Designing an antibody Fv against a Drexlerviridae tail fiber protein

The site on this phage tail fiber protein posed a problem of mixed chemistry. Its short helix and strands presented aliphatic and aromatic side chains close to charged and polar ones, so a binder had to cover greasy surface without stranding a charge or a hydrogen-bonding group. All structures and binding effects here were computed rather than measured, and they may be mistaken.

Target sequence: MRKLTRDEERFKSCLKKSKSKTIHLSTNGSQLFWYFKDVDQTGWHPETITDLIRDDLIQIRLMVGGGAGVAYYQGITWSK

Starting Fv: VH: QVQLQESGPGLVKPSETLSLTCTVSGFSVSNHYWSWIRQPPGKGLEWIGYIFDEDDAVFHSPLKSRVTISVDTSKNQFSLKLSSVTAADTAVYYCAKIQQVLTAGFHLSYHFAYWGQGTLVTVSS VL: DIQMTQSPSSLSASVGDRVTITCRASENIYNALAWYQQKQGKAPKLLLYAADSLEDGVPSRFSGSGSGTDYTLTISSLQPEDFATYFCQHGDPNSITFGQGTKLEIK

A model of the two together, with the target as the first chain:
Amino acid sequence: MRKLTRDEERFKSCLKKSKSKTIHLSTNGSQLFWYFKDVDQTGWHPETITDLIRDDLIQIRLMVGGGAGVAYYQGITWSK
Amino acid sequence: QVQLQESGPGLVKPSETLSLTCTVSGFSVSNHYWSWIRQPPGKGLEWIGYIFDEDDAVFHSPLKSRVTISVDTSKNQFSLKLSSVTAADTAVYYCAKIQQVLTAGFHLSYHFAYWGQGTLVTVSS
Amino acid sequence: DIQMTQSPSSLSASVGDRVTITCRASENIYNALAWYQQKQGKAPKLLLYAADSLEDGVPSRFSGSGSGTDYTLTISSLQPEDFATYFCQHGDPNSITFGQGTKLEIK
């Protein structure tokens, strides 16, 4: 089991707090980020989420790609 | 270090229920996606279905009405039941673990890095 | 359901040959595609995932390419241990589908 980065530790903590277990993709005009709408934290760089999934640290139950570029992942579970 | 092992009867009579168990070691069965896949002798692979928990399971449409997949967390196992079997259900049955990844466009992709060794189930009168 | 069609169904080749196997999806699968090798009597072994990502421990002579509906597995210099059946596979939360397989035999 690899060591978590600071951003990954923050994601794990925010996931624990989230009731919806749902992250949304958004932009500030130049950068993409994932965030929990129901938690008072800033978001994560896309690579943080990609690495957590690739390394089997989280599982996603549902991916939804919305029209007009809106996307979100639902049912996120910490696997370890 | 993850290991999957299928177990169950190798012979099932037509019209009865095929029942298999996959024992998982090196991983908790909880909080992961698990799948059954089968291969008739000399033929291709056919996905049967996957499960995360009782609220999140998906089945191959032609088989859906005959398939039940369940998880037993106390034994660290998941299982397959296929009802009303015929000779067409004769196959090697594999259990496998789903691995998730994101593609470059943020599409979720499922694949199988961990497989059991497979068990032949023959449907014969 | 998404259908996966492999081509060719069988192929004869010699050690050292460059081999190409193709897989066509019935609709765009957004690189959600994996390749497997299966030797007789054994479970399939993952070679590539996400169209072009090499699984750890798989030799670099295996490579994947493609996008949209058309995907390719390439073996750059065939080795004796590469004679096997190869499957492509699409998978996402909605469904999982294998191609029918390509048998690679010694010429």
């Amino acid at each position: 089991m690899r060591k978590l980065t600071r951003d990954e530790e923050r994601f794990k903590s925010c996931l624990k707090k989230s009731k919806s277990k749902t992250i949304h993709l958004s932009t500030n005009g130049s950068q993409l980020f994932w965030y929990f709408k129901d938690v008072d934290q800033t978001g994560w760089h896309p690579e943080t989420i990609t690495d957590l999934i690739r390394d089997d640290l989280i599982q996603i139950r549902l991916m939804v790609g919305g029209g007009a570029g809106v996307a979100y992942y639902q049912g996120i579970t910490w696997s370890k | 270090q993850v290991q999957l092992q299928e177990s169950g009867p190798g012979l099932v009579k037509p019209s009865e229920t095929l029942s298999l168990t996959c024992t998982v070691s090196g991983f908790s069965v909880s909080n992961h996606y698990w799948s059954w896949i089968r291969q008739p002798p000399g033929k291709g692979l056919e996905w049967i279905g996957y499960i995360f928990d009782e609220d999140d399971a998906v089945f191959h449409s032609p088989l859906k009405s005959r398939v039940t997949i369940s998880v037993d967390t106390s034994k660290n196992q998941f299982s397959l039941k296929l009802s009303s079997v015929t000779a067409a259900d004769t196959a090697v049955y594999y259990c496998a673990k789903i691995q998730q990844v994101l593609t470059a466009g943020f599409h979720l992709s499922y694949h199988f890095a961990y497989w059991g060794q497979g068990t032949l189930v023959t449907v014969s009168s | 359901d998404i259908q996966m069609t492999q081509s060719p169904s069988s192929l004869s080749a010699s050690v050292g040959d460059r081999v190409t196997i193709t897989c066509r999806a019935s609709e765009n699968i957004y690189n959600a595609l994996a390749w497997y090798q299966q030797k007789q009597g054994k479970a399939p072994k993952l070679l590539l995932y996400a169209a072009d990502s090499l699984e750890d421990g798989v030799p670099s002579r295996f490579s994947g390419s493609g996008s949209g509906t058309d995907y390719t597995l390439t073996i750059s210099s065939l080795q004796p241990e590469d004679f096997a059946t190869y499957f492509c596979q699409h998978g996402d939360p909605n469904s999982i589908t294998f191609g029918q397989g390509t048998k690679l035999e010694i010429k």

HC and LC denote the binder's heavy and light chains, each numbered sequentially rather than by an antibody convention. The parent sequence means the best design at that point, initially the starting Fv.

1. Provided HC p.Tyr110Glu was present, the binder's hold on the target was predicted to loosen greatly. The CDR-H3 tyrosine had only grazed target Ile60 and Arg61, yet the variant could not be placed with confidence. Such light contact hardly explained the loss; perhaps the ring supported the loop in a way a carboxylate could not.

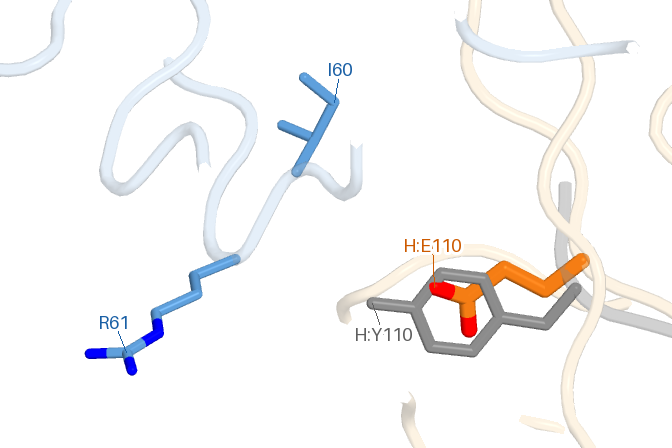
HC p.Tyr110Glu beside target Ile60 and Arg61, with the old side chain gray, the new one orange and target residues blue. In every panel, a dashed line is a polar contact in that particular model; the text counts only contacts that most of the models share.

2. The HC p.Asn31Thr + p.Tyr33Asp + p.Gln100Val variant seemed, in the model, to bind far less strongly than the parent sequence. In CDR-H1, Asn31 had rested on target Thr77, and Tyr33 on target Gln59 and Arg61. In CDR-H3, Gln100 had lain against target Gln59 and Ile60, hydrogen bonding to the latter's backbone, which a valine side chain cannot do. No reliable pose emerged, and no replacement could be singled out.

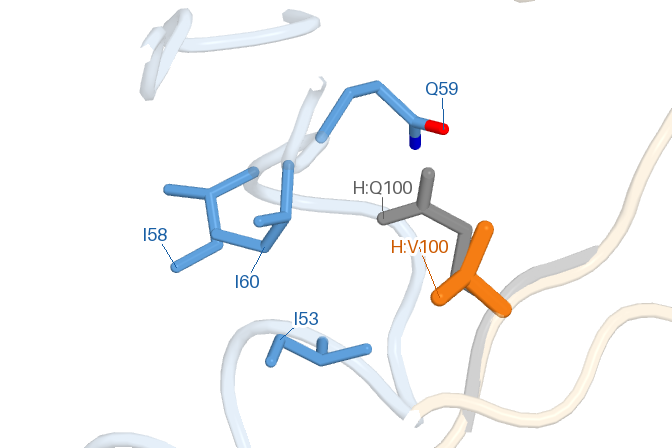
HC p.Gln100Val overlaid on the parent pose, near target Ile53, Gln59 and Ile60.

3. For this binder, HC p.Phe52Tyr + p.Leu108Phe + p.Tyr110Arg severely hindered predicted binding. Phe52 of CDR-H2 had covered target Gln59, Arg61 and Thr77, while Leu108 of CDR-H3 had met target Ile60 and Met63. The variant's placement was uncertain. Crowding at HC 108 or a positive charge near target Arg61 were plausible causes, but inseparable here.

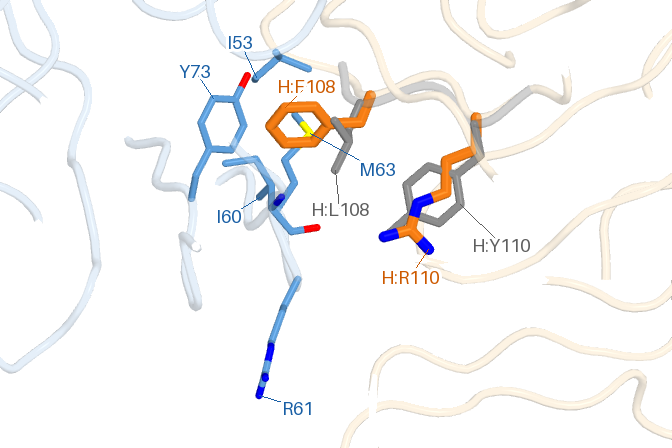
HC p.Leu108Phe + p.Tyr110Arg overlaid on the parent pose, near target Ile60, Arg61 and Met63.

4. With HC p.Asp56Ser + p.Gln100Val + LC p.Pro93Glu, the modelled complex seemed much more loosely bound. HC Asp56 in CDR-H2 had formed a salt bridge with target Arg61, which LC Pro93 in CDR-L3 merely brushed. Giving up that bridge along with the HC Gln100 hydrogen bond may have been too costly, though without a trustworthy pose this remained inference.

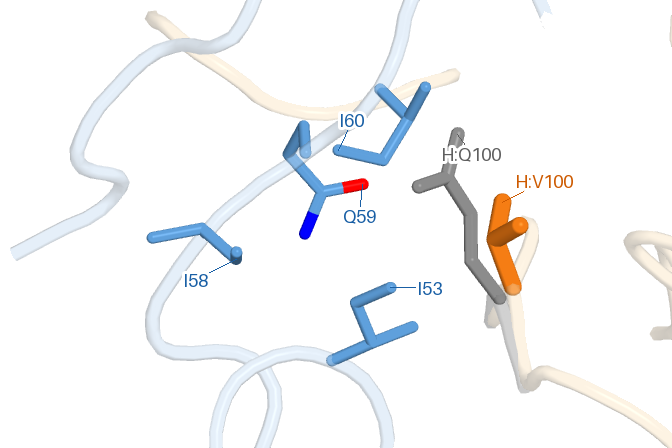
HC p.Gln100Val overlaid on the parent pose, beside target Ile58, Gln59 and Ile60.

5. When HC p.Asp56Trp + p.Leu102Pro + p.Leu108Tyr was tried, binding dropped steeply, per the model, and no dependable pose remained. Tryptophan could not keep the salt bridge to target Arg61. Leu102 in CDR-H3 had contacted target Thr50, Ile53 and Tyr73; proline there might have distorted the loop, while tyrosine at HC 108 added bulk and a hydroxyl near nonpolar surface. Any of these could have contributed.

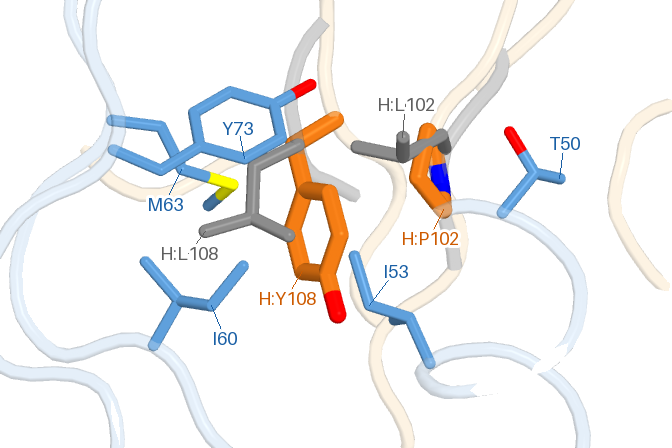
HC p.Leu102Pro + p.Leu108Tyr near target Thr50, Ile53, Ile60, Met63 and Tyr73.

6. For HC p.Leu108Ser, predicted binding was far lower. The leucine had nestled against target Ile60 and Met63, and the serine variant found no convincing placement. A small polar side chain probably left that hydrophobic surface uncovered.

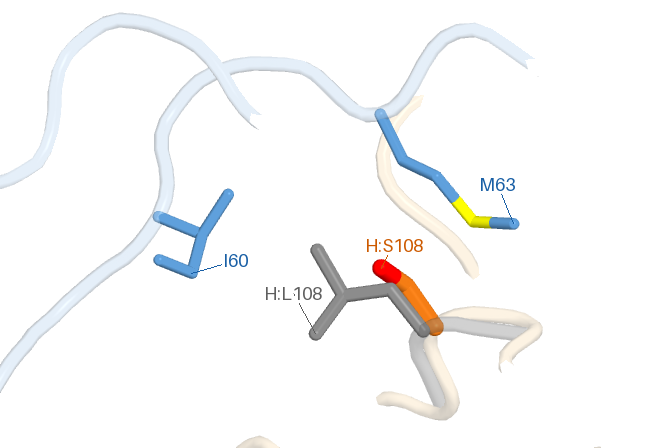
HC p.Leu108Ser overlaid on the parent pose, beside target Ile60 and Met63.

7. Provided HC p.Tyr33Phe was present, the binder's hold was expected to tighten. Both rings lay against target Gln59 and Arg61, so the contacts did not explain the gain. Possibly the hydroxyl had been shielded from water without finding a good partner. This variant became the parent sequence.

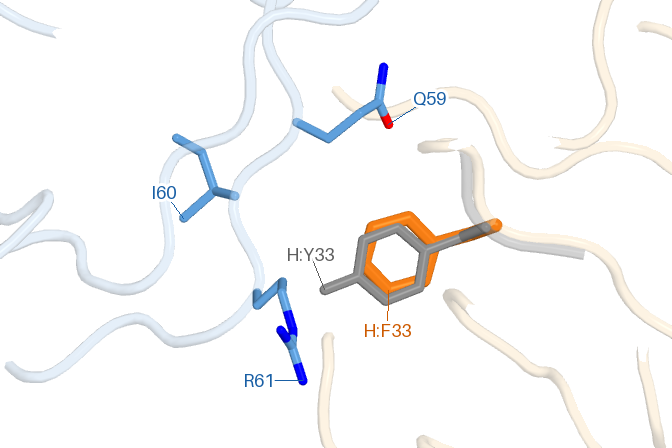
HC p.Tyr33Phe beside target Gln59, Ile60 and Arg61.

8. The HC p.Val101Ser variant appeared, by computation, to bind about as strongly as the parent sequence. This CDR-H3 valine had leaned on target Arg54, whereas serine only skimmed target Ile53. The valine's contact apparently contributed little, and the replacement was not kept.

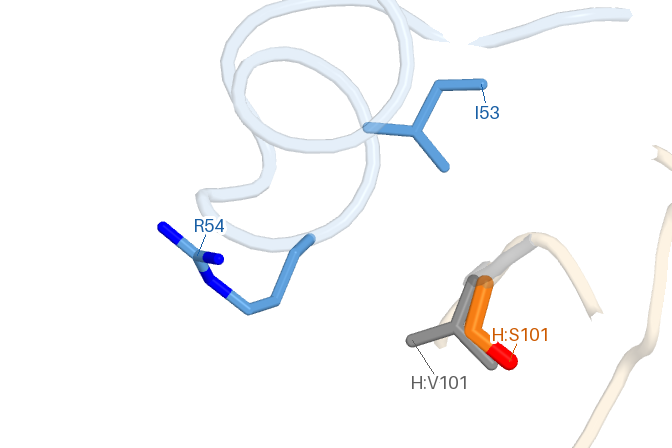
HC p.Val101Ser beside target Ile53 and Arg54.

9. For this binder, HC p.Lys97Asp + p.Leu102Met + p.Phe106Met badly hindered modelled binding, leaving no credible pose. Lys97 in CDR-H3 had paired with target Asp56, so the charge reversal risked repulsion. Phe106 had sat against target Leu25 and Pro46, its backbone hydrogen bonded to target Tyr73. Flexible methionines might also have fitted less well than that ring and Leu102, but the effects could not be separated.

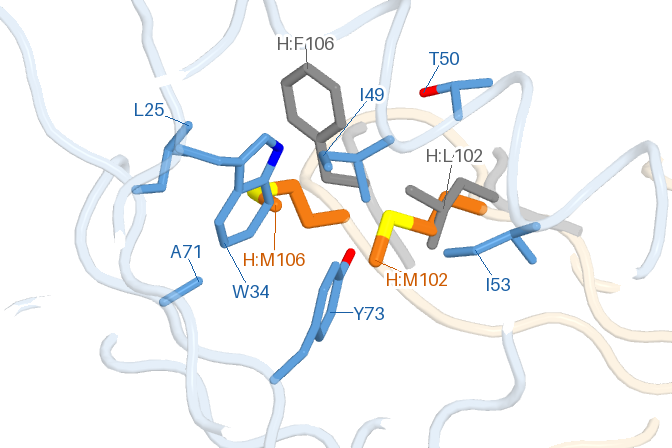
HC p.Leu102Met + p.Phe106Met overlaid on the parent pose, near target Leu25, Trp34, Ile53 and Tyr73.

10. With HC p.His32Phe, the computed complex seemed more tightly bound. The CDR-H1 histidine had scarcely reached target Asp56, Gln59 and Ser79, whereas phenylalanine settled against them. The larger, less polar ring presumably covered this patch better, even though HC Phe52 lost its packing on target Gln59 and HC Gln99 its packing on target Asp56. The replacement was carried forward.

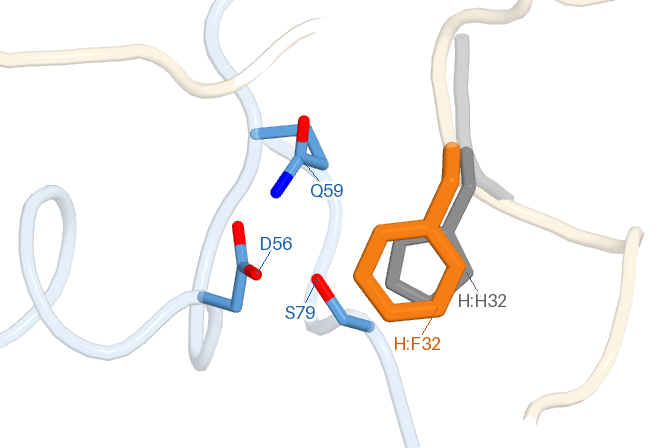
HC p.His32Phe beside target Asp56, Gln59 and Ser79.

11. When HC p.Phe33Tyr + p.Gln99Arg + p.His111Gln was tried, predicted binding dropped. Gln99 in CDR-H3 had hydrogen bonded to target Asp56 and the backbone of target Ile53 and Arg54; arginine made only glancing contact with Arg54 and Asp56. HC Tyr33 kept target Arg61, but both it and HC Phe32 left target Gln59, which HC Phe52 regained. Neither residue at HC 111 touched the target consistently. The lost hydrogen bonds and restored hydroxyl were both suspects.

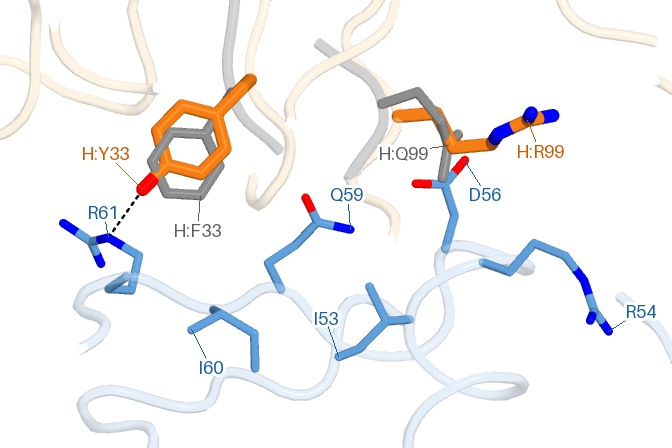
HC p.Phe33Tyr + p.Gln99Arg near target Ile53, Arg54, Asp56, Gln59 and Arg61.

12. For HC p.Val101Gln, predicted binding was steady. Valine now only brushed target Ile53 and Arg54; glutamine rested on Arg54, while HC Asn31 lost contact with target Ser79. Together with the serine variant, this suggested a tolerant position. The parent sequence stood.

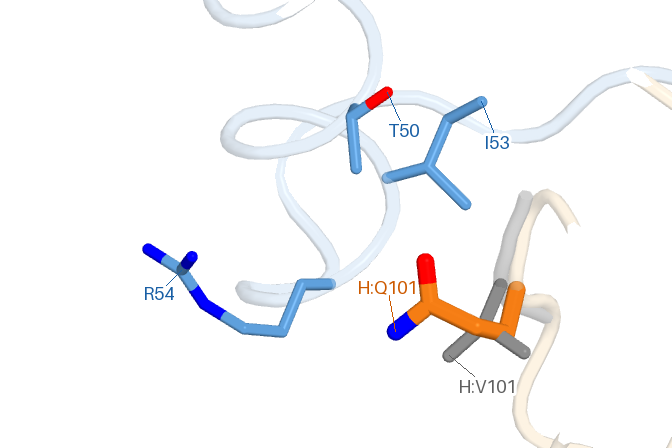
HC p.Val101Gln near target Thr50, Ile53 and Arg54.

13. Provided HC p.Leu102Phe was present, the binder's modelled grip stayed about the same. The ring kept leucine's contacts with target Thr50, Ile53 and Tyr73 and also reached Trp34, Ile49 and Ile60. HC Leu108 left target Met63 for Tyr73, adding a backbone hydrogen bond there, and LC Asp92 moved against Met63. The rearrangement may have offset the extra burial, and the variant was not adopted.

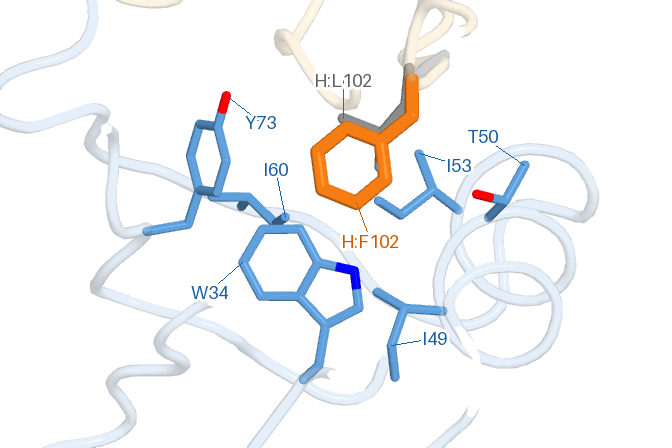
HC p.Leu102Phe among target Trp34, Ile49, Thr50, Ile53, Ile60 and Tyr73.

14. The HC p.Phe32Tyr + p.Leu102Thr + LC p.Pro93Leu variant seemed, in the prediction, to bind more strongly than the parent sequence. HC Tyr32 kept target Asp56 and Ser79, ceding Gln59 to HC Phe52. HC Thr102 gave up target Ile53 and Tyr73 but hydrogen bonded to Thr50. LC Leu93 lay against target Met63, a natural nonpolar partner that proline had only grazed. In CDR-H3, Gly105 gained a backbone-to-backbone hydrogen bond with target Val70, which His107 also now contacted. The replacements were carried forward together, with no way to apportion credit.

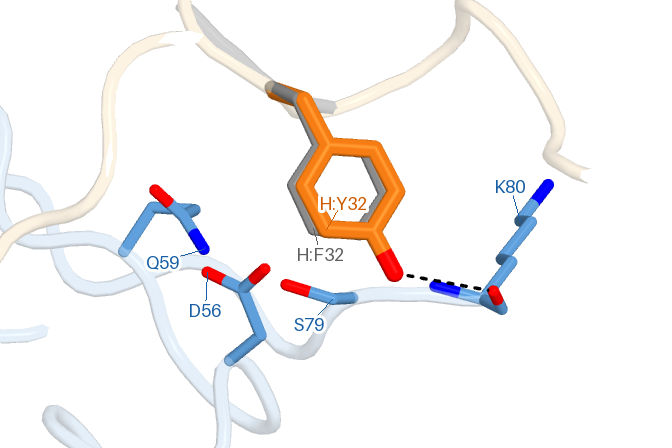
HC p.Phe32Tyr near target Asp56, Gln59, Ser79 and Lys80.

15. For this binder, HC p.Phe33Tyr greatly hindered predicted binding. Phenylalanine had spanned target Gln59, Ile60 and Arg61, but tyrosine retained only Gln59, and HC Gly105 and His107 both lost target Val70. Echoing variant 7, this isolated the hydroxyl as the liability, perhaps because accommodating it shifted the whole binder.

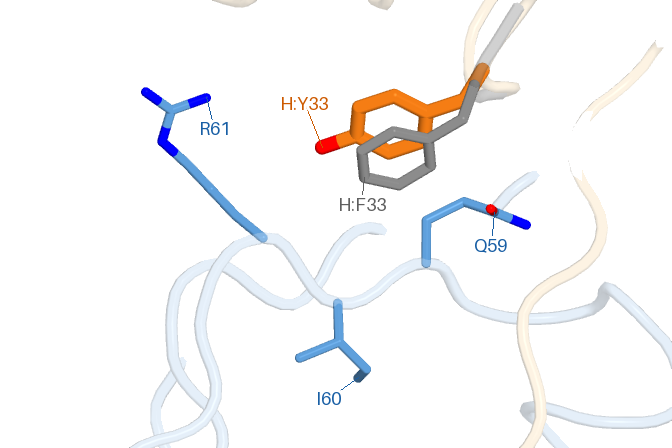
HC p.Phe33Tyr against target Gln59, Ile60 and Arg61.

16. With HC p.Tyr32Ala, the modelled complex seemed more loosely bound. Alanine made no lasting contact where tyrosine had covered target Asp56 and Ser79, and HC His107 left target Val70. HC Ser30 and Asn31 reached target Lys80, with Asn31 also hydrogen bonding to the backbone of target Trp78, but this apparently did not make up for the ring.

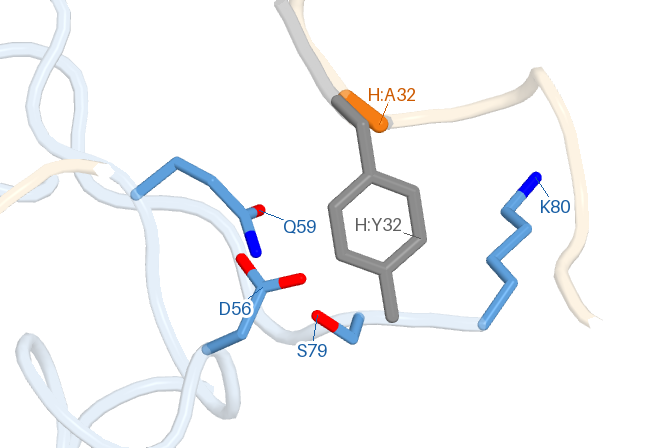
HC p.Tyr32Ala near target Asp56, Gln59, Ser79 and Lys80.

17. When HC p.Leu108Phe was tried alone, binding fell sharply, per the model. Leucine had been enclosed by target Ile53, Ile60, Met63 and Tyr73, and the variant yielded no reliable pose. Since both serine and phenylalanine fared so poorly, this position probably required leucine's size and shape as well as its hydrophobicity.

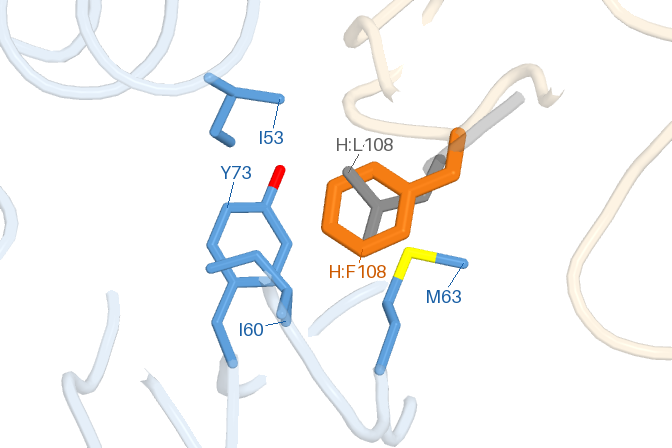
HC p.Leu108Phe near target Ile53, Ile60, Met63 and Tyr73.

The best design was variant 14, which differed from the start by HC p.His32Tyr + p.Tyr33Phe + p.Leu102Thr + LC p.Pro93Leu. Its predicted binding was far better than the starting Fv's, though the modelled interface carried only moderate confidence.

Final Fv: VH: QVQLQESGPGLVKPSETLSLTCTVSGFSVSNYFWSWIRQPPGKGLEWIGYIFDEDDAVFHSPLKSRVTISVDTSKNQFSLKLSSVTAADTAVYYCAKIQQVTTAGFHLSYHFAYWGQGTLVTVSS VL: DIQMTQSPSSLSASVGDRVTITCRASENIYNALAWYQQKQGKAPKLLLYAADSLEDGVPSRFSGSGSGTDYTLTISSLQPEDFATYFCQHGDLNSITFGQGTKLEIK

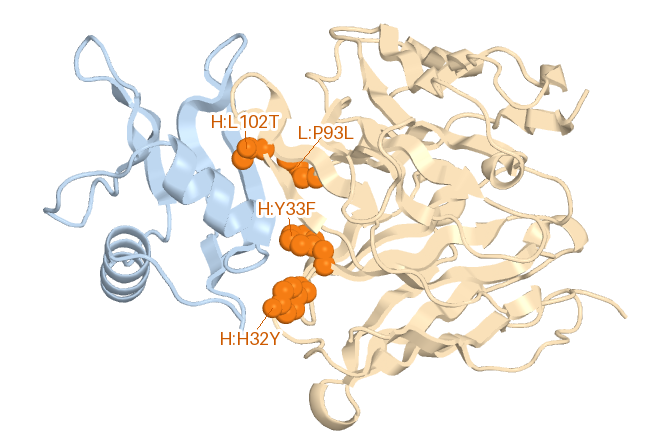
The final complex, with the target pale blue, the binder pale orange and side chains differing from the start as orange spheres.

The predictions favored well-fitted nonpolar side chains at the heart of this site: leucine at HC 108 against target Ile53, Ile60, Met63 and Tyr73, and phenylalanine at HC 33 over target Gln59 to Arg61. HC 32 preferred a large aromatic ring against target Asp56 and Ser79. HC Phe106, against target Leu25, Leu32, Trp34, Pro46 and Val70, and HC Phe52 also lay in the interface, though neither was varied alone.

The best model retained salt bridges from HC Asp56 to target Arg61 and from HC Lys97 to target Asp56, plus hydrogen bonds from HC Gln99 and Gln100 to the target backbone. Variants disturbing these all fared worse, but always carried other replacements. HC Thr102 and LC Leu93 were supported only as part of a combination, extra bulk at HC 102 brought no gain, and HC 101 was permissive. The predictions argued most clearly against tyrosine at HC 33, alanine at HC 32, serine or phenylalanine at HC 108, and glutamate in place of the lightly contacting HC Tyr110.